The starting design is a nanobody against a DUF6881 domain-containing protein from Zooshikella ganghwensis. Nothing here was measured: every structure and binding effect is a computational prediction.

Target sequence: MNYIKARWLHSDKDYPYLIYSEFSEDRYETRKVEVFYNNEYGFASEYKHTAKTRLGLAPIPSIQELQSNPEFEVGILTKEQFENIWITAINQ

Starting design: QVQLQESGGGLVQAGGSLRLSCAASGSGFGLYYVDWDRQAPGKQRELVATISQKGITNYADSVKGRFTISRDNAKNTVYLQMNSLKPEDTAVYYCNAILQMPFQPPSQYWGQGTQVTVSS

The two are predicted to dock like this:
Amino acid sequence: MNYIKARWLHSDKDYPYLIYSEFSEDRYETRKVEVFYNNEYGFASEYKHTAKTRLGLAPIPSIQELQSNPEFEVGILTKEQFENIWITAINQ
Amino acid sequence: QVQLQESGGGLVQAGGSLRLSCAASGSGFGLYYVDWDRQAPGKQRELVATISQKGITNYADSVKGRFTISRDNAKNTVYLQMNSLKPEDTAVYYCNAILQMPFQPPSQYWGQGTQVTVSS
Repeated sequence: MNYIKARWLHSDKDYPYLIYSEFSEDRYETRKVEVFYNNEYGFASEYKHTAKTRLGLAPIPSIQELQSNPEFEVGILTKEQFENIWITAINQ
Repeated sequence: QVQLQESGGGLVQAGGSLRLSCAASGSGFGLYYVDWDRQAPGKQRELVATISQKGITNYADSVKGRFTISRDNAKNTVYLQMNSLKPEDTAVYYCNAILQMPFQPPSQYWGQGTQVTVSS
């Protein structure tokens, strides 16, 4: 499993400003956490999701492609860092 | 690419039931999350229920336990079974097909809506 954090640089309050993704070696998302401007957490997995958060239907672009997009600031996470955010999202 | 047609709305007495249908035409319907939203006169549109491609559901608190969303991908159709209807459920109900690509805003496709009126 691979883990990334992306800050989404935009001003639209209907979209998340932080995206945390867990994805497999085929680059399909298996878990996701989104942080919205009202401090709500959205989450998604194969078994449960909140209303506004959905697993992507296609492979995540390469890290290089994401980093070249000026709308995103992307960093790599450890599994532990992702699990901490996941636990926060599902317990809110 | 997907086009949606709602049906099943109408007038019903409080405590009654209705089943809404959202029929899709076009390709790829099994790849979409589908929402039912509603909008009462003078109010903001609100989410009622959502269903994933794999049948995972979520409901607004105001309808939980009374409404059930389901899908039949062989028929390209999503349903909203509405039981124990209340006057405050009166609204136009819309289905919304949603295609989520990674790191993008969702693409949304809306139906025209179907009126539900619950009399006291």

Residues are numbered sequentially along each chain, not by an antibody scheme. The binder's CDR1 and CDR2 lie against a target loop running from Tyr47 to Leu57. Its CDR3 follows the same loop onward and sets Phe103 among hydrophobic side chains from the target's strands and a helix. Each mutant is compared with the parent sequence, the best design up to that point, and every change is in the binder.

Thr50Ile98 and Asn58 are not neighbours in sequence, but all face that loop: binder Thr50 touches target His49, Asn58 hydrogen-bonds to the His49 backbone, and Ile98 rests on target Arg54. If only improvements are worth keeping, does Thr50His with Asn58Trp and Ile98Glu qualify?

Prediction: It doesn't; modelled binding goes down. His50 hydrogen-bonds to Arg54 and Glu98 forms a salt bridge with it, while Trp58 packs on target His49 and Ala51. Binder positions 56 and 58 both lose their bonds to His49, which may outweigh the gains.

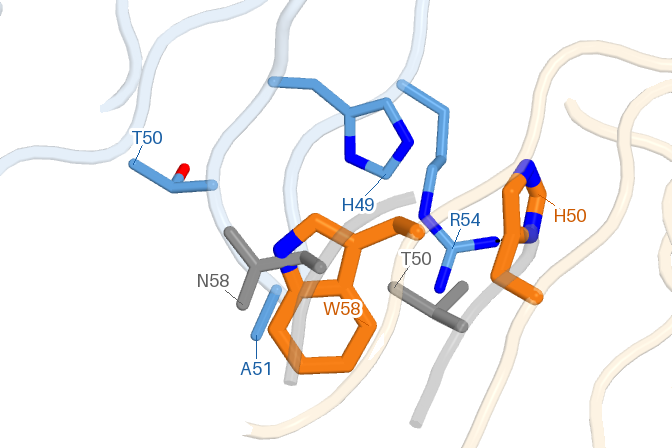
Asn58Trp and Thr50His near target His49, Ala51 and Arg54, with old side chains gray, new ones orange and target residues blue. Each close-up shows one of several predicted models, with close polar atoms joined by dashes; the discussion ignores those that don't recur across predictions.

Binder Phe103 sits among target Ile4, Ala6, Ile19, Ile60, Leu66 and Phe72. In the model, does Phe103Trp tighten or loosen the complex?

Prediction: It loosens it. Tryptophan hydrogen-bonds to target Ser21 and Glu29 but loses Ile60. The larger, more polar ring probably fits this hydrophobic pocket less well.

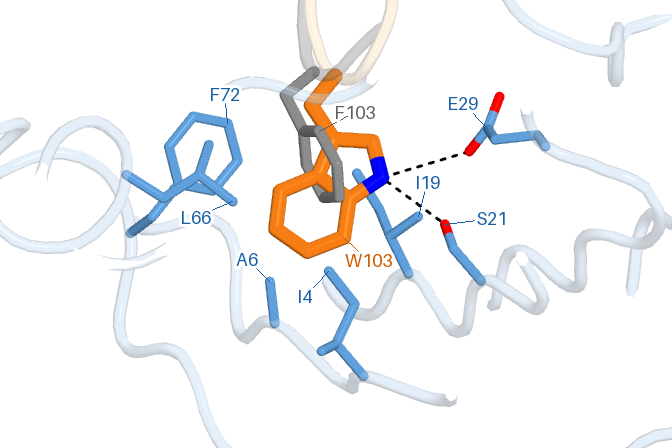
Phe103Trp with target Ile4, Ala6, Ile19, Ser21, Glu29, Leu66 and Phe72.

Binder Leu31 grazes target Leu57, Ile56 lies along target residues 47 to 49, and Ile98 meets target Arg54. What happens to predicted affinity with Leu31Ser, Ile56Phe and Ile98Leu?

Prediction: It holds about steady. Phe56 shifts to target Glu46 and Tyr47, Leu98 hardly reaches Arg54, and binder Asp35 gains a salt bridge to that arginine. Gains and losses may cancel.

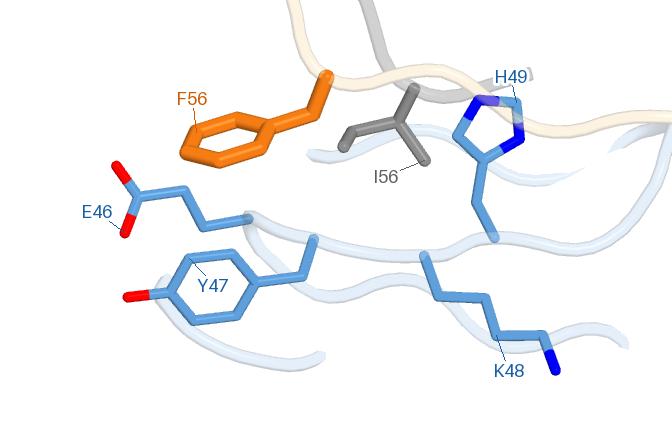
Ile56Phe beside target Glu46, Tyr47, Lys48 and His49.

Phe103Val puts a small, branched side chain where the binder's ring spans the hydrophobic pocket. Is predicted binding increased, decreased or unchanged?

Prediction: Decreased. Valine reaches only target Leu66 and Phe72, presumably leaving the pocket underfilled. Together with the tryptophan mutant, this suggests that size matters as well as hydrophobicity.

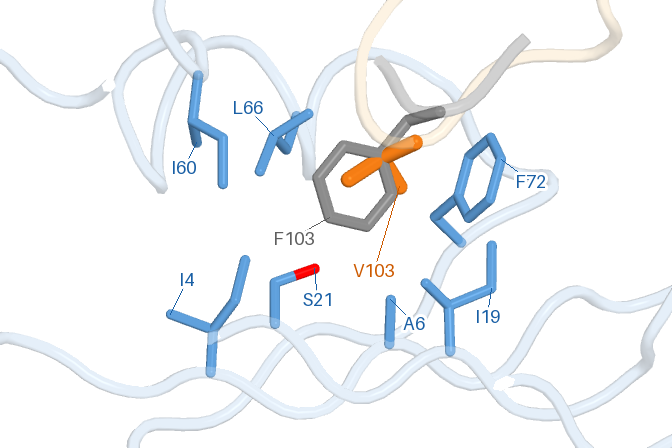
Phe103Val amid target Ile4, Ala6, Ile19, Ile60, Leu66 and Phe72.

Gln53, in the binder's CDR2, only brushes target Leu57. Does Gln53Ile count as an improvement?

Prediction: It doesn't; computed binding is essentially flat. Isoleucine packs on Leu57, but binder Ile56 lets go of target Lys48 and His49, possibly offsetting the gain.

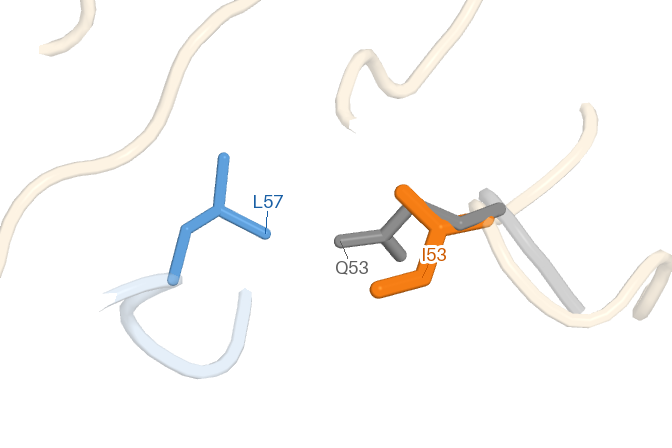
Gln53Ile next to target Leu57.

Asn58Gln lengthens the binder amide that hydrogen-bonds to the backbone of target His49. Does the modelled complex tighten or loosen?

Prediction: It tightens, and this mutant becomes the parent sequence. Gln58 keeps the bond and also packs on target Lys48. The extra methylene plausibly lets it do both, although binder Tyr33 and Ile56 each give up a hydrogen bond.

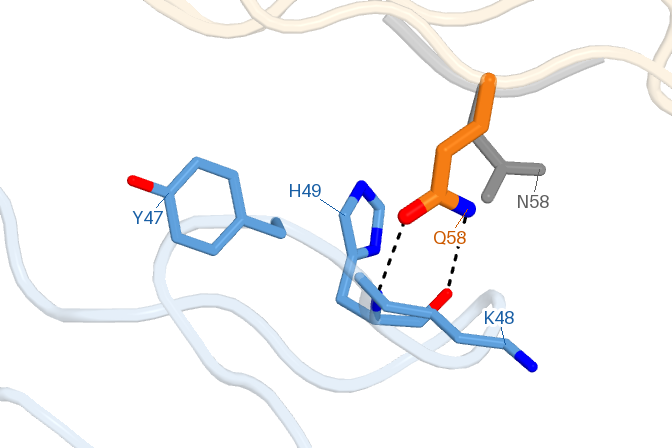
Asn58Gln near target Tyr47, Lys48 and His49, with the parent overlaid on the mutant's pose.

Binder Ser52 has no stable target contact, Gln53 now rests on target Leu57, and Gln104 skims target Trp8. How does predicted affinity respond to Ser52Thr, Gln53Pro and Gln104Ser?

Prediction: It rises, and all three changes are carried forward. The new residues only graze target His49, Leu57 and Trp8, while binder Tyr33 regains its bond to the target Leu55 backbone. Direct contacts explain little; proline and threonine may steady CDR2, but no single change can be credited.

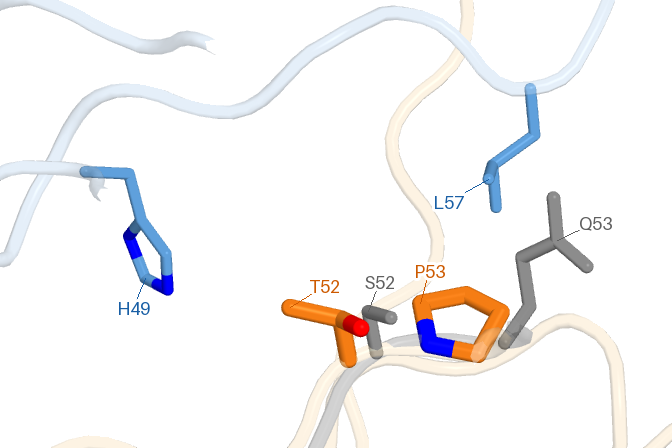
Gln53Pro and Ser52Thr beside target His49 and Leu57.

Binder Pro53 and Ser104 lightly touch target Leu57 and Trp8, while Gln58 holds target Lys48 and His49. How would you classify the effect of Pro53Gln, Gln58Asn and Ser104Gln on modelled binding?

Prediction: Greatly decreased. Asn58 packs on Lys48 without bonding to His49, and Gln53 has no steady partner. The missing bond is a likely contributor. Of the earlier changes only Thr52 remains, and it does not sustain the gain alone.

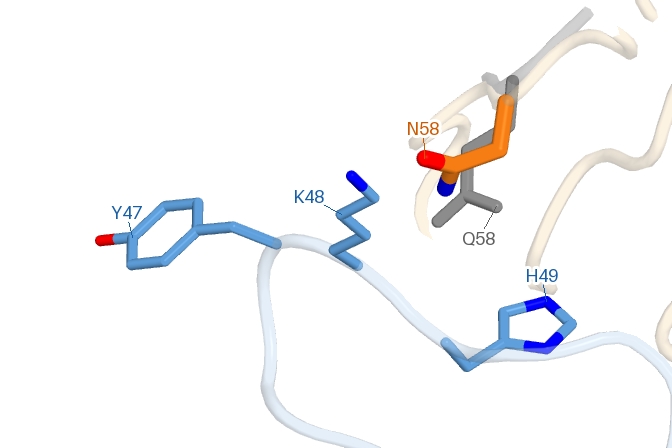
Gln58Asn beside target Tyr47, Lys48 and His49.

Binder Thr50 now barely meets target His49, Met101 lies on target Ala58, and Pro105 on target Trp8 and Tyr15. Do Thr50Tyr, Met101Pro and Pro105Trp together earn a place?

Prediction: They don't; computed binding drops sharply. Trp105 extends to target His10 and Asp12, but Pro101 leaves Ala58. Tyr50 bonds to the His49 backbone while binder Gln58 loses that bond. This exchange or a constrained CDR3 could be responsible.

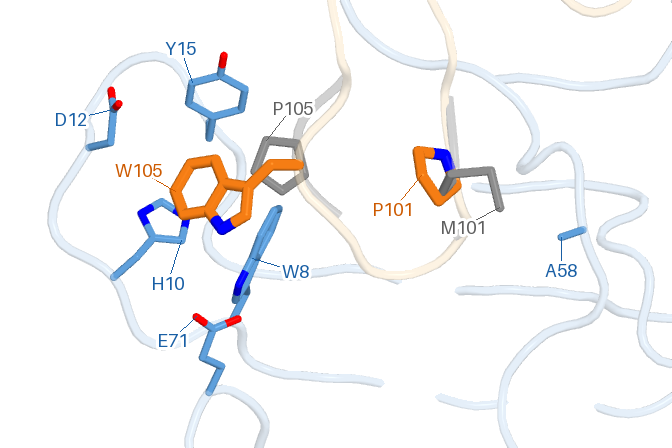
Pro105Trp and Met101Pro with target Trp8, His10, Asp12, Tyr15 and Ala58.

Gln58His places a ring where the binder packs on target Lys48 and bonds to the target His49 backbone. Is the modelled complex tighter or looser?

Prediction: Much looser. Histidine keeps the packing but not the bond. With no other change involved, this supports the idea that position 58 needs an amide able to reach the backbone.

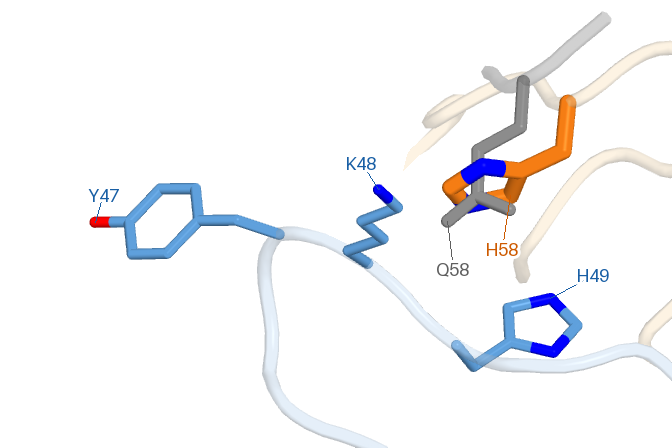
Gln58His near target Tyr47, Lys48 and His49.

Binder Tyr33 packs on target His49 and Arg54 and hydrogen-bonds to the target Leu55 backbone. What does Tyr33Glu do to predicted affinity?

Prediction: It falls steeply. Glu33 bonds to His49, and both it and binder Asp35 form salt bridges with Arg54, but the Leu55 bond goes. Ion pairs probably cannot repay the loss of the ring and the cost of stripping water from the acids.

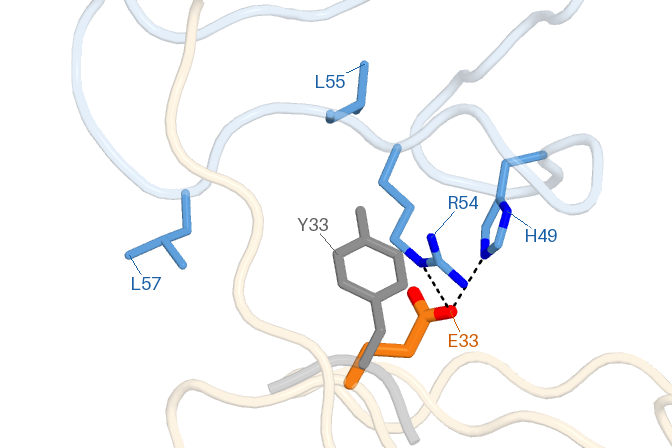
Tyr33Glu among target His49, Arg54, Leu55 and Leu57.

Binder Gln100 lies against target Arg54 and pairs its backbone with that of target Leu57. With Gln100Trp, is computed binding increased, decreased or unchanged?

Prediction: Greatly decreased. Trp100 retains the pairing and spreads onto target Lys52 and Thr53, but binder Tyr33 loses target His49 and binder Ile98 loses Arg54. The bulky ring seems to disturb its neighbours' packing.

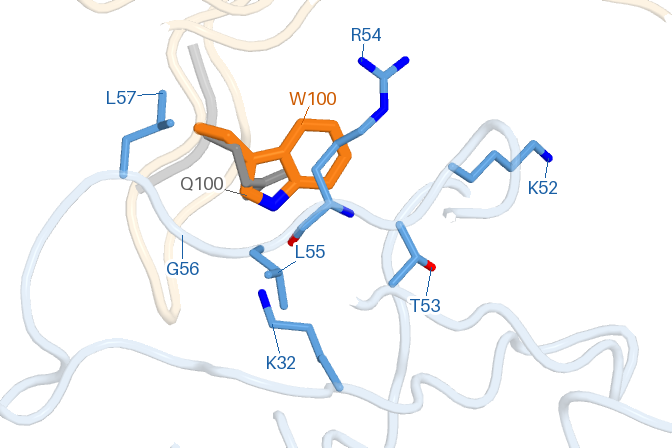
Gln100Trp along target residues Lys52 to Leu57.

Pro105Lys brings a positive charge to where the binder rests on target Trp8 and Tyr15. Does it qualify as an improvement?

Prediction: It doesn't; modelled binding stays about level. Lysine keeps both aromatic contacts and adds a salt bridge to target Asp12. The bridge may be too exposed to add much, or may merely offset the loss of proline's rigidity.

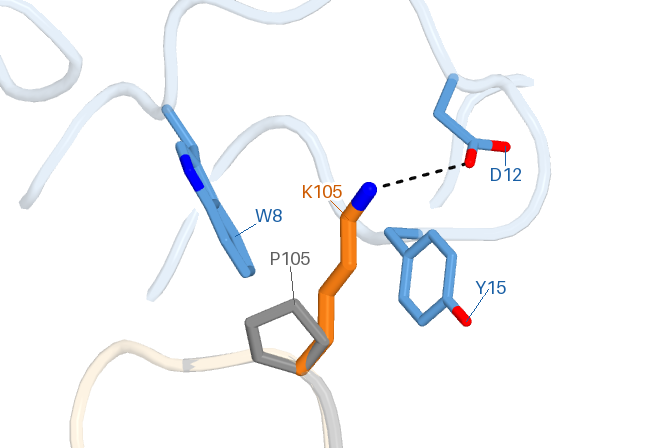
Pro105Lys with target Trp8, Asp12 and Tyr15.

Binder Thr52 grazes target His49, Ser104 target Trp8, and Pro106 target Tyr15 and Arg54. Do Thr52Arg, Ser104His and Pro106Lys tighten or loosen the modelled complex?

Prediction: They loosen it considerably, and the pose shifts. Arg52 bonds to the backbone of target Ser45 and Glu46, and Lys106 to that of target Lys52. Binder Tyr33 and Ile98 lose their packing on His49 and Arg54, suggesting that the new bonds come at the centre's expense.

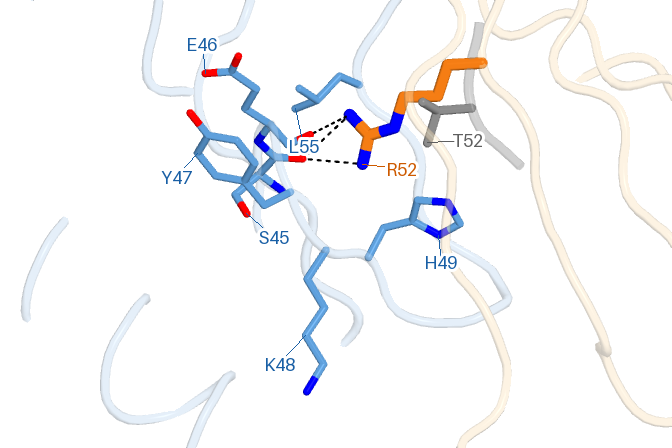
Thr52Arg near target residues Ser45 to His49 and Leu55.

Binder Gln100 contacts target Arg54 and Leu57, Pro102 covers target Ala58 and Ile60, and Phe103 occupies the pocket. What becomes of predicted affinity with Gln100Arg, Pro102Val and Phe103Ser?

Prediction: It falls a long way, and no reliable pose emerges. New contacts therefore cannot be read. A small polar serine in the hydrophobic pocket is a likely cause, though the other changes may contribute.

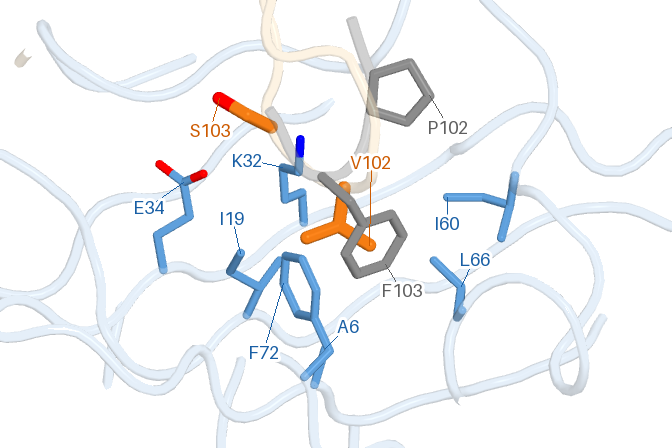
Phe103Ser and Pro102Val with target Ala6, Ile19, Ile60, Leu66 and Phe72.

Binder Leu31 and Thr52 brush target Leu57 and His49, and Met101 packs on target Ala58. Classify the effect of Leu31Tyr, Thr52Ser and Met101Arg on predicted binding.

Prediction: Decreased. Tyr31 still only skims Leu57, Ser52 has no lasting contact, and Arg101 leaves Ala58, scarcely reaching target Gly56. Lost nonpolar packing at 101 may matter, but that change is not tested alone.

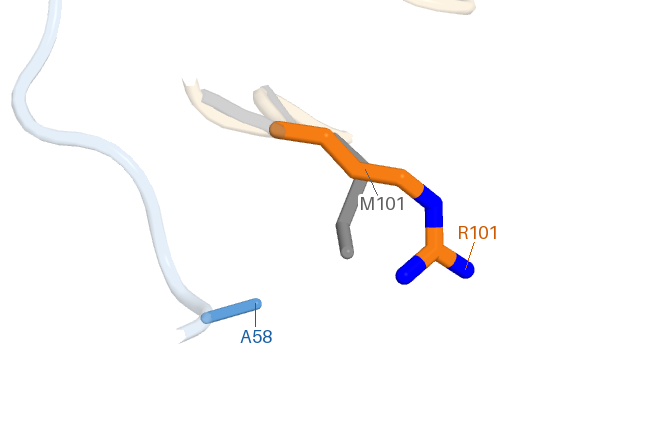
Met101Arg beside target Ala58.

Binder Asp35 makes only slight contact with target Arg54. Is Asp35Tyr worth keeping?

Prediction: It is; modelled binding goes up, giving a new parent sequence. Tyr35 packs on target His49 and Ala51 and hydrogen-bonds to both Arg54 and the Ala51 backbone. Binder Leu47 also packs on Ala51, and binder Thr50 bonds to His49. The longer side chain appears to fill a gap and tie this loop to the binder.

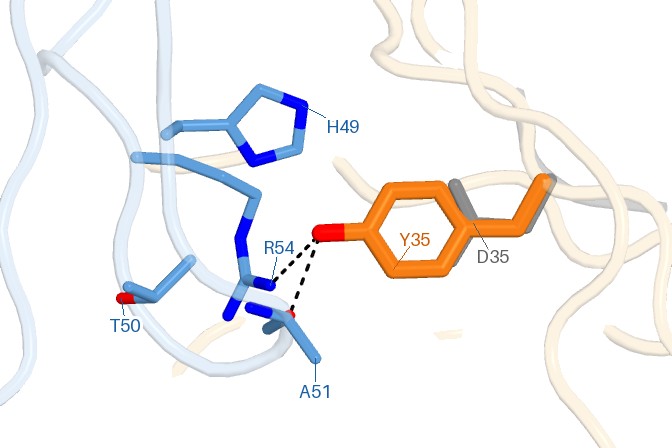
Asp35Tyr among target His49, Thr50, Ala51 and Arg54.

Tyr35Phe keeps the binder's ring against target His49 and removes the hydroxyl that bonds to target Ala51 and Arg54. In the model, does the complex tighten or loosen?

Prediction: It loosens markedly. Phe35 touches only His49, and binder Leu47 loses Ala51. Since the hydroxyl is the sole difference, its hydrogen bonds are probably central to tyrosine's advantage.

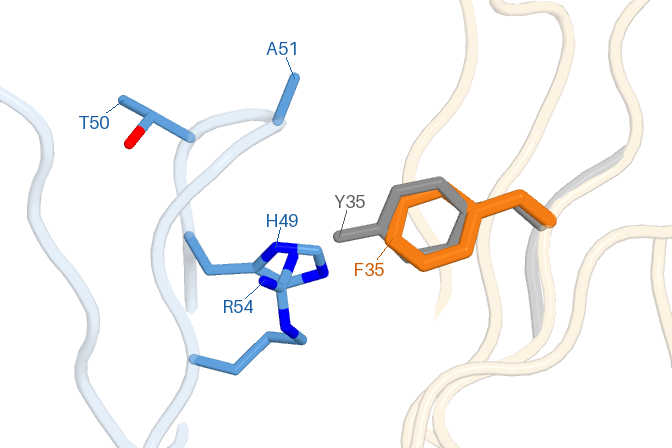
Tyr35Phe with target His49, Thr50, Ala51 and Arg54.

Binder Ser104 hardly touches target Trp8. What happens to predicted affinity when Ser104Pro is introduced?

Prediction: It drops sharply, and the model finds no trustworthy pose. So faint a contact cannot explain this. Proline directly before binder Pro105 and Pro106 may deny CDR3 the shape that seats Phe103.

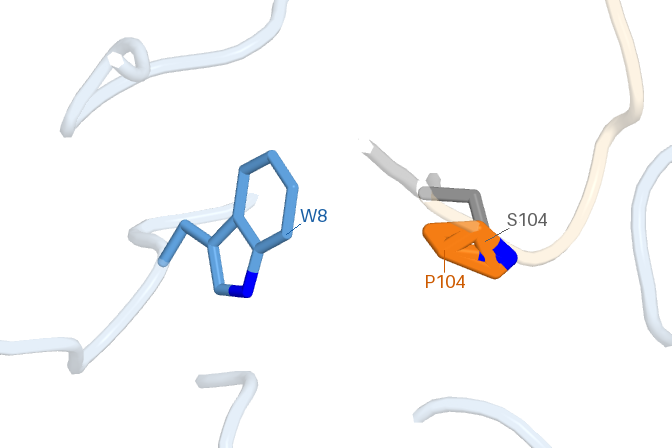
Ser104Pro near target Trp8, with the mutant overlaid on the parent's pose.

The best design overall carries Asp35Tyr, Ser52Thr, Gln53Pro, Asn58Gln and Gln104Ser. It is predicted to bind far better than the starting design, with a confidently modelled interface.

Final design: QVQLQESGGGLVQAGGSLRLSCAASGSGFGLYYVYWDRQAPGKQRELVATITPKGITQYADSVKGRFTISRDNAKNTVYLQMNSLKPEDTAVYYCNAILQMPFSPPSQYWGQGTQVTVSS

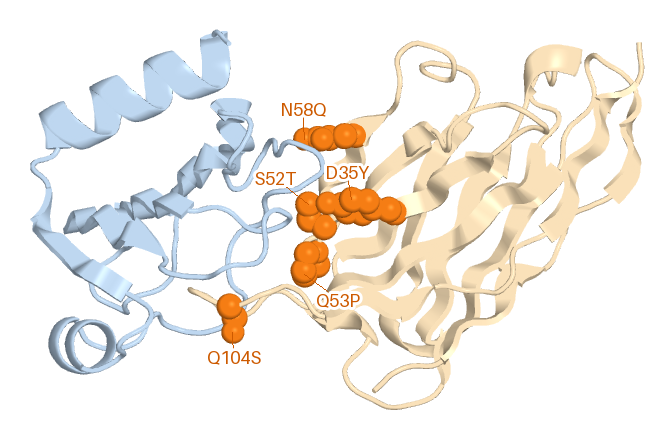
The whole final complex, with the target pale blue, the binder pale orange and side chains that differ from the start as orange spheres.

Against this target, the predictions favor a binder that holds two sites. For the hydrophobic pocket they favor phenylalanine at binder position 103 over either tryptophan or valine, with Met101 and Pro102 covering target Ala58 and Ile60. For the target loop from Lys48 to Leu57 they favor uncharged side chains that both pack and hydrogen-bond: tyrosines at binder positions 33 and 35, and glutamines at 58 and 100. Thr52, Pro53 and Ser104 are supported as a set, and position 105 accepts proline or lysine.

The predictions disfavor an acid at binder position 33, histidine at 58, tryptophan at 100, proline at 104 and removal of the Tyr35 hydroxyl. No mutant that adds a salt bridge improves modelled binding, so the better prospect is a well-fitted side chain whose polar tip reaches the target's backbone without displacing its neighbours.